The target is a bacterial ABM domain-containing protein, and the starting design is a nanobody that meets it across helices, a loop and a strand. Every structure here is modelled, and every effect on binding comes from calculation rather than experiment.

Target sequence: MSVHVLIERRFKGSPYPEHLQAIANFRIRAMEQGGYIRGETFVSREDPREVLVLSVWSSAEQWEKWLACEERRKLEEEMAAYLDGDSRIRVLRMAADYVSEAYSAGAGGE

Starting nanobody: QVQLVETGGGLVQPGGSLRLSCTASGFTYPIEMMTWYRQAPGKQRELVAVIAFLTNTTNYTDSVRGRFTISRDNTKNMVYLQMNSLKPEDTAVYYCNVNFSKSWGQGTQVTVSS

Predicted complex (target, then binder):
Amino acid sequence: MSVHVLIERRFKGSPYPEHLQAIANFRIRAMEQGGYIRGETFVSREDPREVLVLSVWSSAEQWEKWLACEERRKLEEEMAAYLDGDSRIRVLRMAADYVSEAYSAGAGGE
Amino acid sequence: QVQLVETGGGLVQPGGSLRLSCTASGFTYPIEMMTWYRQAPGKQRELVAVIAFLTNTTNYTDSVRGRFTISRDNTKNMVYLQMNSLKPEDTAVYYCNVNFSKSWGQGTQVTVSS
């Protein structure tokens, strides 16, 4: 079952090109991992210090393999100096998948 | 605020074992992973072990792989580090962390001495 991952980062000031390039490096490295499907980076219209990354992975296991790897940790450490607070990660599934599972829950499905 | 409390450190002989625990509290967002780091005197803090919470996916630095095991209680924001076959080079203050948080606890001292 695929998962959608939202990562929210707030920068100390409006991000410079190198900050956005660092986020692009995350995407490039993520694209090299097994299970990566797609991703997009967004900047808030209301506050350009807020940057959101949406990515889609074939499974939670593939996402967590990337999340837990040393390469990703090093990228996050490099970015931390520019951030105002912690990165926030939310792992989501499609509402249709939730509804399908809830409808069959009484039958003992997963 | 996130609070991190590490326990379980101590003095042990080479080849011995210790089990560390970490409790995390005060955060307002889901914990996606917890990490053990260590810092020896005069050295930079280094990664030891990681556990991601959805599938209990783990990773380890090469120098501890096969000797250390990270685990968690699925119902709590607690993680453990089982350290076996301890060596003098494992001597350090051990810290846990949540989701690359900027918050740190005081750590727990592990000393391996013959």

Residues are numbered sequentially along each chain, not by an antibody scheme. The binder's CDR2 gathers around the target's helical Glu64, while CDR1 reaches the target's Leu67, Asp86 and Ile89. CDR3 runs from the target's Leu67, Arg73 and Glu76 to the loop holding Asp86, and the framework also touches Arg73. Each round compares one substitution with the baseline, the best design so far.

## Round 1: position 53

A colleague expects that changing the binder's phenylalanine 53 to leucine weakens binding. Do the predictions agree?

Result: Yes, predicted binding is far weaker. Phe53, in CDR2, hydrogen-bonds to the target's Glu64 through its backbone, and the leucine variant cannot be placed reliably on the target. Leucine offers the same backbone groups, so that contact does not explain the drop.

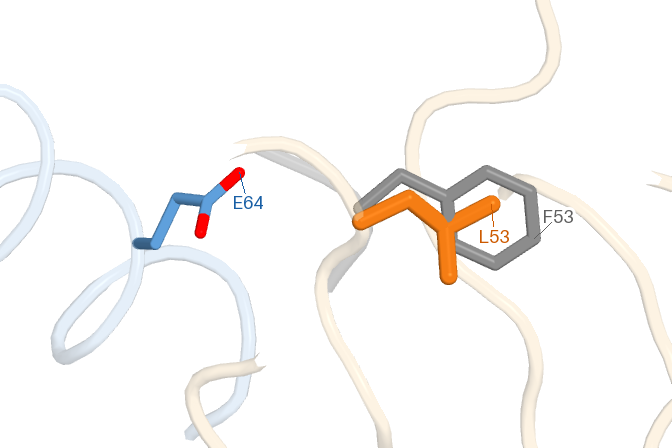
Phenylalanine 53 to leucine beside the target's Glu64, with the old side chain gray, the new one orange and target residues blue. Throughout, dashed lines are the polar contacts of just the one model drawn; the text follows the consensus of the predictions, so the two can differ.

## Round 2: position 29

Is binding better after changing the binder's tyrosine 29 to tryptophan, or not?

Result: No, it is predicted to be much worse. Tyr29, in CDR1, hydrogen-bonds to the target's Asp86, whereas the variant has no dependable bound model. Tryptophan is bulkier and lacks the hydroxyl, so it may be unable to reproduce that bond.

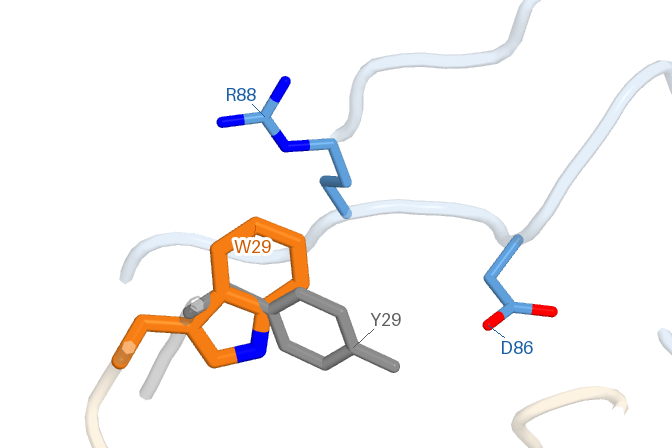
Tyrosine 29 to tryptophan, with the target's Asp86 and Arg88.

## Round 3: position 56

Where does the binder's asparagine 56 to serine belong: stronger binder, weaker binder or no change?

Result: Weaker binder, by a wide predicted margin. Asn56 only grazes the target's Glu64, yet with serine the binding arrangement becomes uncertain. So slight a contact cannot account for this, though asparagine might help shape CDR2.

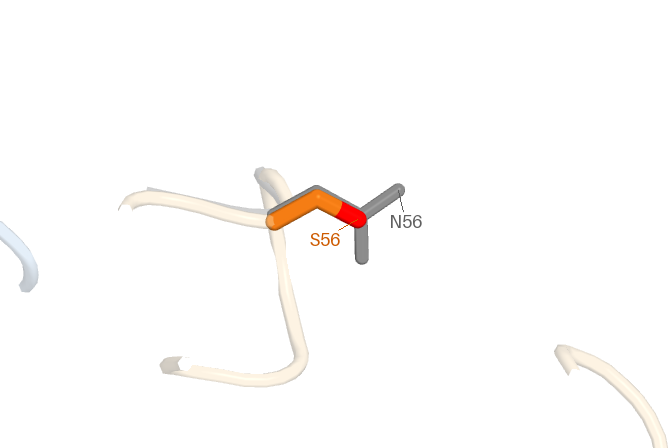
Asparagine 56 to serine, with no target residue near enough to draw.

## Round 4: position 100

How would you rate the binder's phenylalanine 100 to tyrosine for its effect on binding?

Result: Beneficial, the calculation suggests, and Tyr100 joins the baseline. In CDR3, Phe100 lies against the target's Leu67, Arg73 and Glu76. Tyrosine keeps the last two contacts but leaves Leu67, and the binder's Ser101 loses its hydrogen bond to the target's Asp86. These losses do not explain a gain, but a ring with a polar hydroxyl may better suit its charged neighbors.

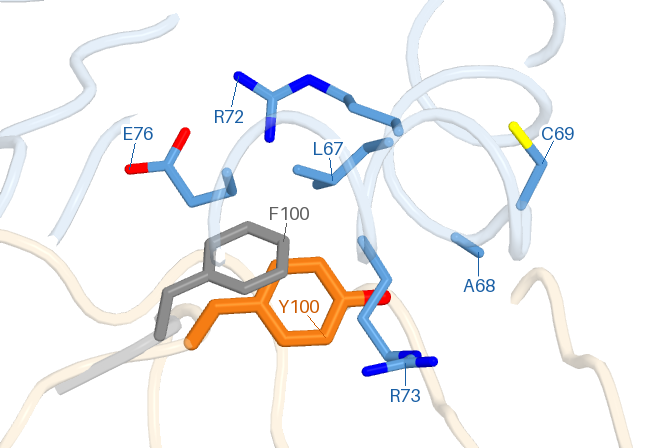
Phenylalanine 100 to tyrosine, with target residues including Leu67, Arg73 and Glu76.

## Round 5: position 103

Is a colleague correct that the binder's serine 103 to asparagine variant binds more poorly than the baseline?

Result: Yes, according to the prediction. Ser103, in CDR3, only brushes the target's Asp86, and asparagine forms a hydrogen bond to it. However, the binder's Lys102 loses contact with the target's Gly85, so the new bond may come at the expense of the neighboring fit.

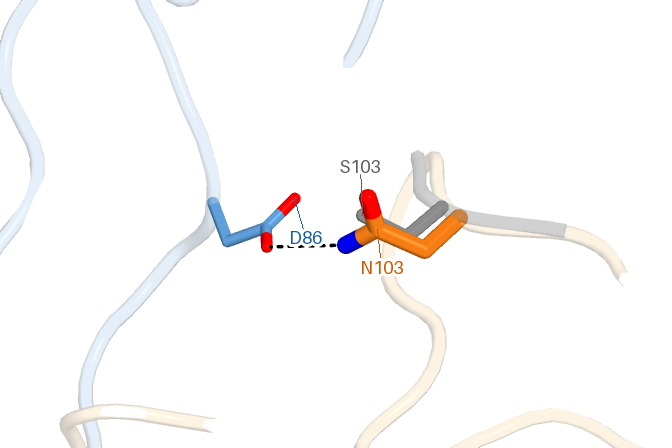
Serine 103 to asparagine, with the target's Asp86.

## Round 6: position 57

Does changing the binder's threonine 57 to valine improve binding, or not?

Result: It does in the model, and Val57 is carried forward alongside Tyr100. Both residues rest against the target's Glu64 and Lys65 from CDR2. Valine has nearly the same shape, with a methyl replacing the hydroxyl. Threonine makes no hydrogen bond to the target here, so a nonpolar group may sit better against the carbon portions of those side chains.

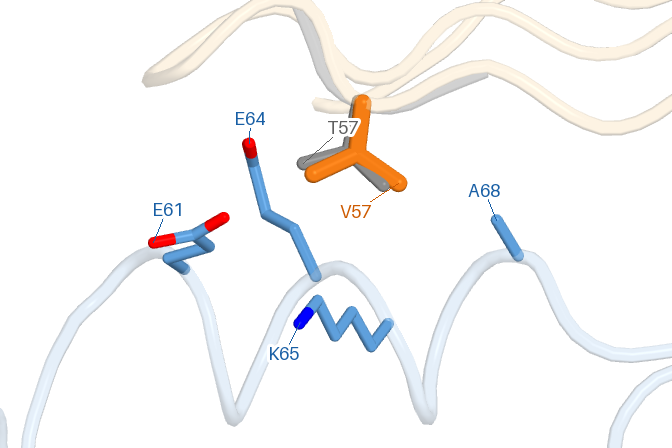
Threonine 57 to valine, with the target's Glu61, Glu64, Lys65 and Ala68.

## Round 7: position 52

Is the binder's alanine 52 to arginine variant stronger, weaker or unchanged?

Result: Much weaker, as computed. Ala52, in CDR2, sits against the target's Glu64, and the arginine variant yields no trustworthy placement. Although its charge complements glutamate, arginine probably needs more room than this site allows.

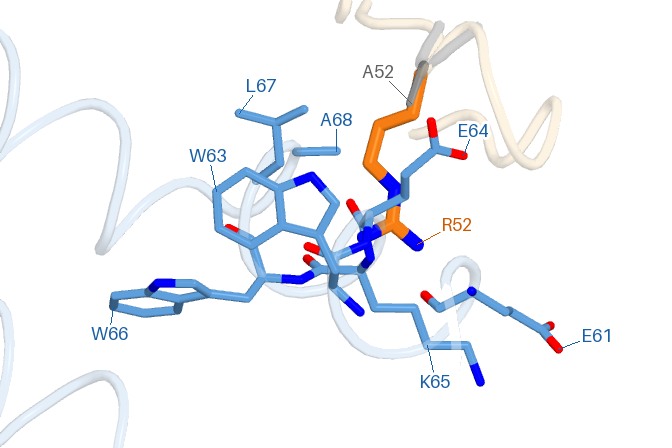
Alanine 52 to arginine, laid onto the earlier design's pose, with the target's Glu61 and Trp63 through Ala68.

## Round 8: position 53

What rating does the binder's phenylalanine 53 to arginine deserve?

Result: Most likely neutral for predicted binding, so the baseline stays. Arginine keeps the backbone hydrogen bond to the target's Glu64, and the binder's Leu54 gains contact with the target's Ala60. A backbone bond can survive a very different side chain, though this leaves the leucine outcome, obtained on an earlier baseline, unexplained.

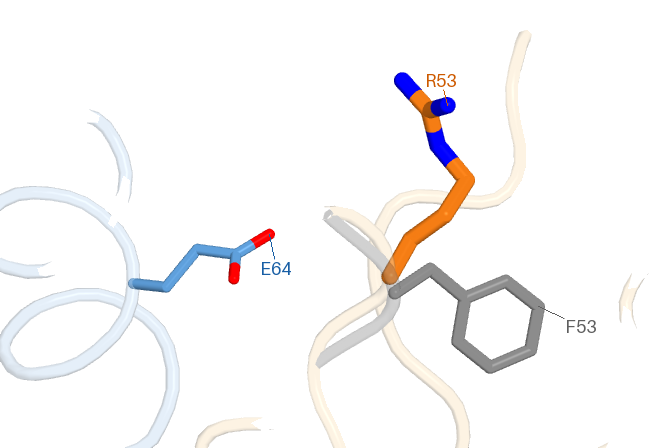
Phenylalanine 53 to arginine, with the target's Glu64.

## Round 9: position 102

A colleague thinks that changing the binder's lysine 102 to leucine reduces binding. What is your opinion?

Result: The prediction supports your colleague. Lys102, in CDR3, hydrogen-bonds to the backbone of the target's Ala80 and Leu83, touches Ala80 and Gly85, and bonds through its own backbone to Asp86. Leucine retains only the Gly85 contact and the Asp86 bond. A nonpolar side chain may be poorly suited to this patch of polar backbone groups.

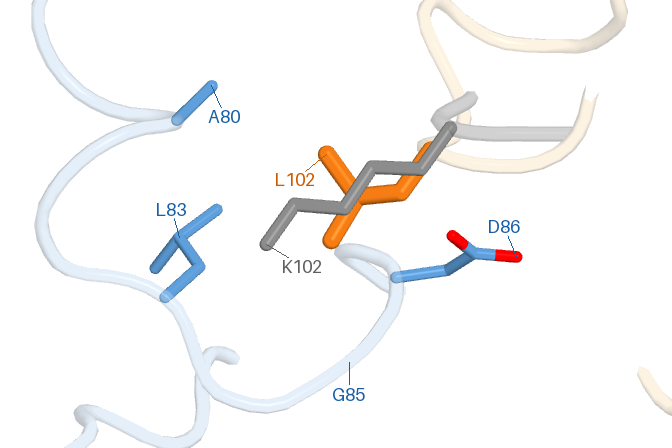
Lysine 102 to leucine, with the target's Ala80, Leu83, Gly85 and Asp86.

## Round 10: position 32

Is binding better with the binder's glutamate 32 changed to asparagine, or not?

Result: Better, by prediction, and Asn32 enters the baseline with Val57 and Tyr100. Glu32, in CDR1, leans on the target's strand residue Ile89 but puts a negative charge near the target's Glu64. Neutral asparagine keeps the Ile89 contact, so relief of that repulsion is the likely benefit.

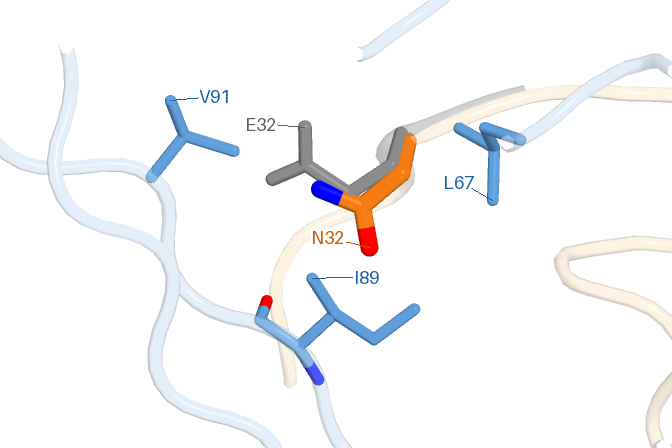
Glutamate 32 to asparagine, with the target's Leu67, Ile89 and Val91.

## Round 11: position 53

Which bin takes the binder's phenylalanine 53 to histidine: stronger, weaker or no change?

Result: No real change is predicted, and Phe53 stays. The smaller, more polar ring preserves the backbone bond to the target's Glu64. The binder's Asn32 also gains a hydrogen bond to the backbone of the target's Ile89, without a net benefit.

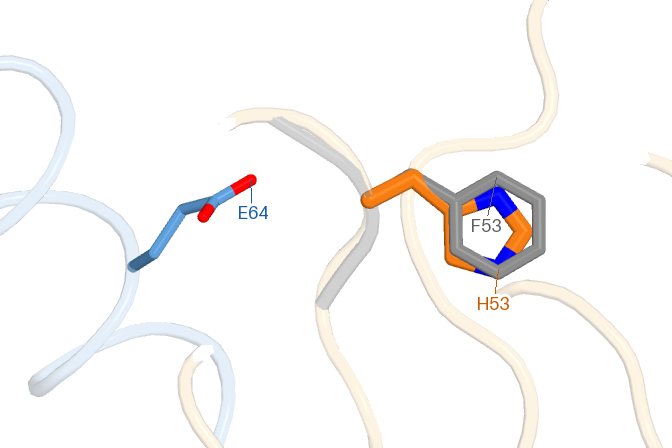
Phenylalanine 53 to histidine, with the target's Glu64.

## Round 12: position 53

How does the binder's phenylalanine 53 to threonine rate as a modification?

Result: Probably neutral, with computed binding close to the baseline's. The backbone bond to the target's Glu64 persists, and the binder's Asn32 again bonds to the backbone of the target's Ile89. Phe53 is retained, although an aromatic ring appears unnecessary here.

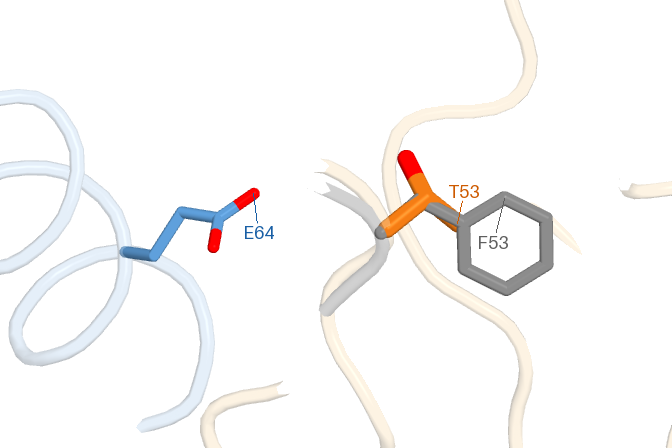
Phenylalanine 53 to threonine, with the target's Glu64.

## Round 13: position 102

Does the binder's lysine 102 to glutamine variant bind more poorly, as a colleague supposes?

Result: No, predicted binding is comparable, and Lys102 stays. Glutamine keeps the backbone bond to the target's Asp86 but gives up the contacts with Ala80, Leu83 and Gly85. Meanwhile, the binder's Asn32 bonds to the backbone of the target's Ile89.

Since leucine and glutamine both lose lysine's side-chain hydrogen bonds, that loss alone cannot explain the leucine result. Polarity may matter more, although the two are tested on different baselines.

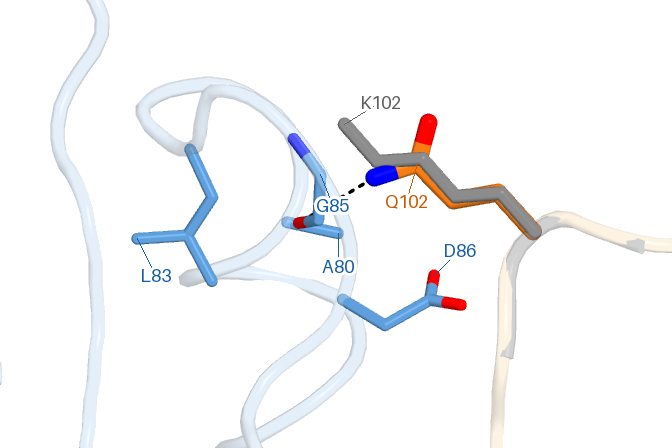
Lysine 102 to glutamine, with the target's Ala80, Leu83, Gly85 and Asp86.

## Round 14: position 101

Does the binder's serine 101 to alanine make binding better, or not?

Result: Not better; it is essentially unchanged in the model, and Ser101 remains. This CDR3 serine now only skims the target's Asp86, while alanine settles against it. With the serine's hydrogen bond already gone since round 4, removing the hydroxyl probably costs little.

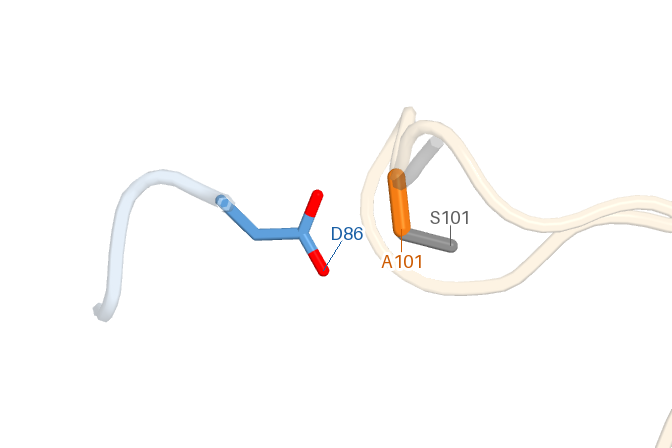
Serine 101 to alanine, with the target's Asp86.

## Round 15: position 33

Would you sort the binder's methionine 33 to lysine under stronger, weaker or no change?

Result: No appreciable change is expected, so Met33 stays. Both residues contact the target's Leu67 from CDR1, lysine's carbon chain plausibly standing in for methionine's. The binder's Thr28 gains a backbone hydrogen bond to the target's Arg88, and the binder's Tyr100 now touches the target's Leu67 and bonds to its backbone. Additional contacts need not add up to a better design.

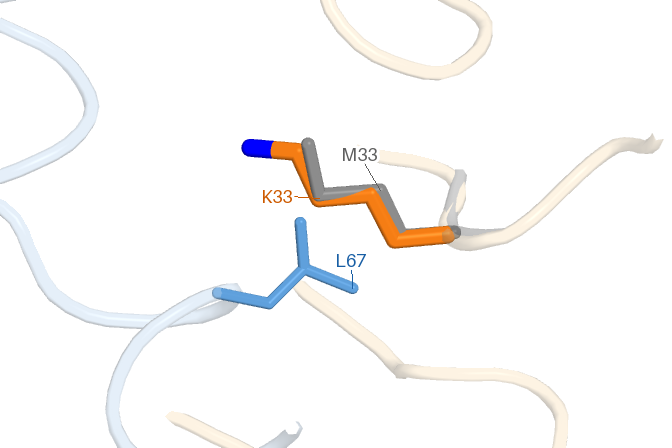
Methionine 33 to lysine, with the target's Leu67.

## Round 16: position 54

How would you judge the effect on binding of the binder's leucine 54 to arginine?

Result: Harmful, the prediction indicates, so Leu54 is kept. In CDR2, leucine nestles against the target's Glu64 and Val91 and bonds through its backbone to Glu64. Arginine keeps that bond and the Val91 contact, but trades its close fit against Glu64 for contact with Ala60. It forms no salt bridge, and a compact hydrophobic group probably suits the space beside Val91 better.

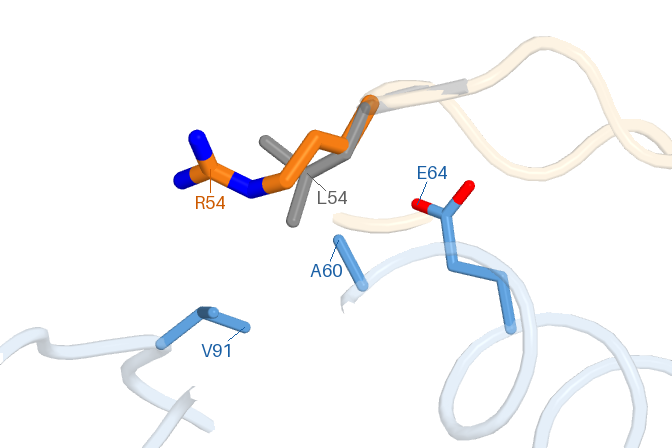
Leucine 54 to arginine, with the target's Ala60, Glu64 and Val91.

## The best design

The overall best combines glutamate 32 to asparagine, threonine 57 to valine and phenylalanine 100 to tyrosine. It is predicted to bind far better than the starting design, with a confidently modelled interface.

Final sequence: QVQLVETGGGLVQPGGSLRLSCTASGFTYPINMMTWYRQAPGKQRELVAVIAFLTNVTNYTDSVRGRFTISRDNTKNMVYLQMNSLKPEDTAVYYCNVNYSKSWGQGTQVTVSS

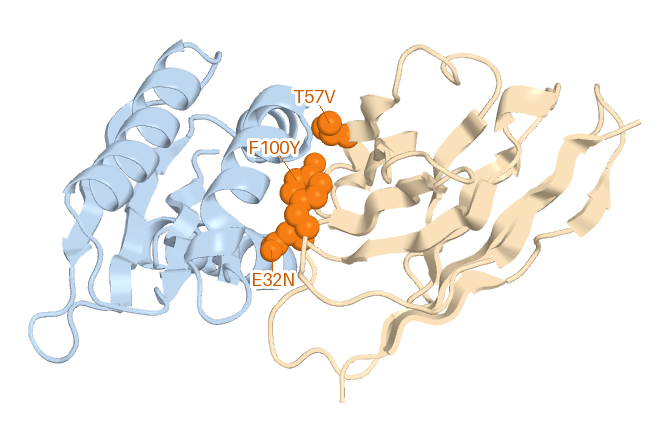
The whole final complex, with the target pale blue, the binder pale orange and the side chains that differ from the start as orange spheres.

## What this target wants

Around the target's Glu64, the predictions favor a close-fitting CDR2. Binder positions 53 to 55 supply backbone hydrogen bonds, and Thr55 adds another through its side chain. The favored residues are small Ala52, hydrophobic Leu54 and Val57, and Asn56, whose role is unexplained. Position 53 accepts phenylalanine, arginine, histidine or threonine.

In CDR1, they favor Tyr29 bonding to the target's Asp86, neutral Asn32 against Ile89, and a long side chain, methionine or lysine, at 33 against Leu67. In CDR3, they favor Tyr100 against the target's Arg73 and Glu76, polar lysine or glutamine at 102 with its backbone bonded to Asp86, and small residues at 101 and 103.

The predictions argue against a negative charge at binder position 32, arginine at 52 or 54, leucine at 53 or 102, tryptophan at 29, serine at 56 and asparagine at 103. On this acidic surface, they favor removing a repulsion and making modest changes that preserve shape, while added positive charge brings no predicted gain at any position tried.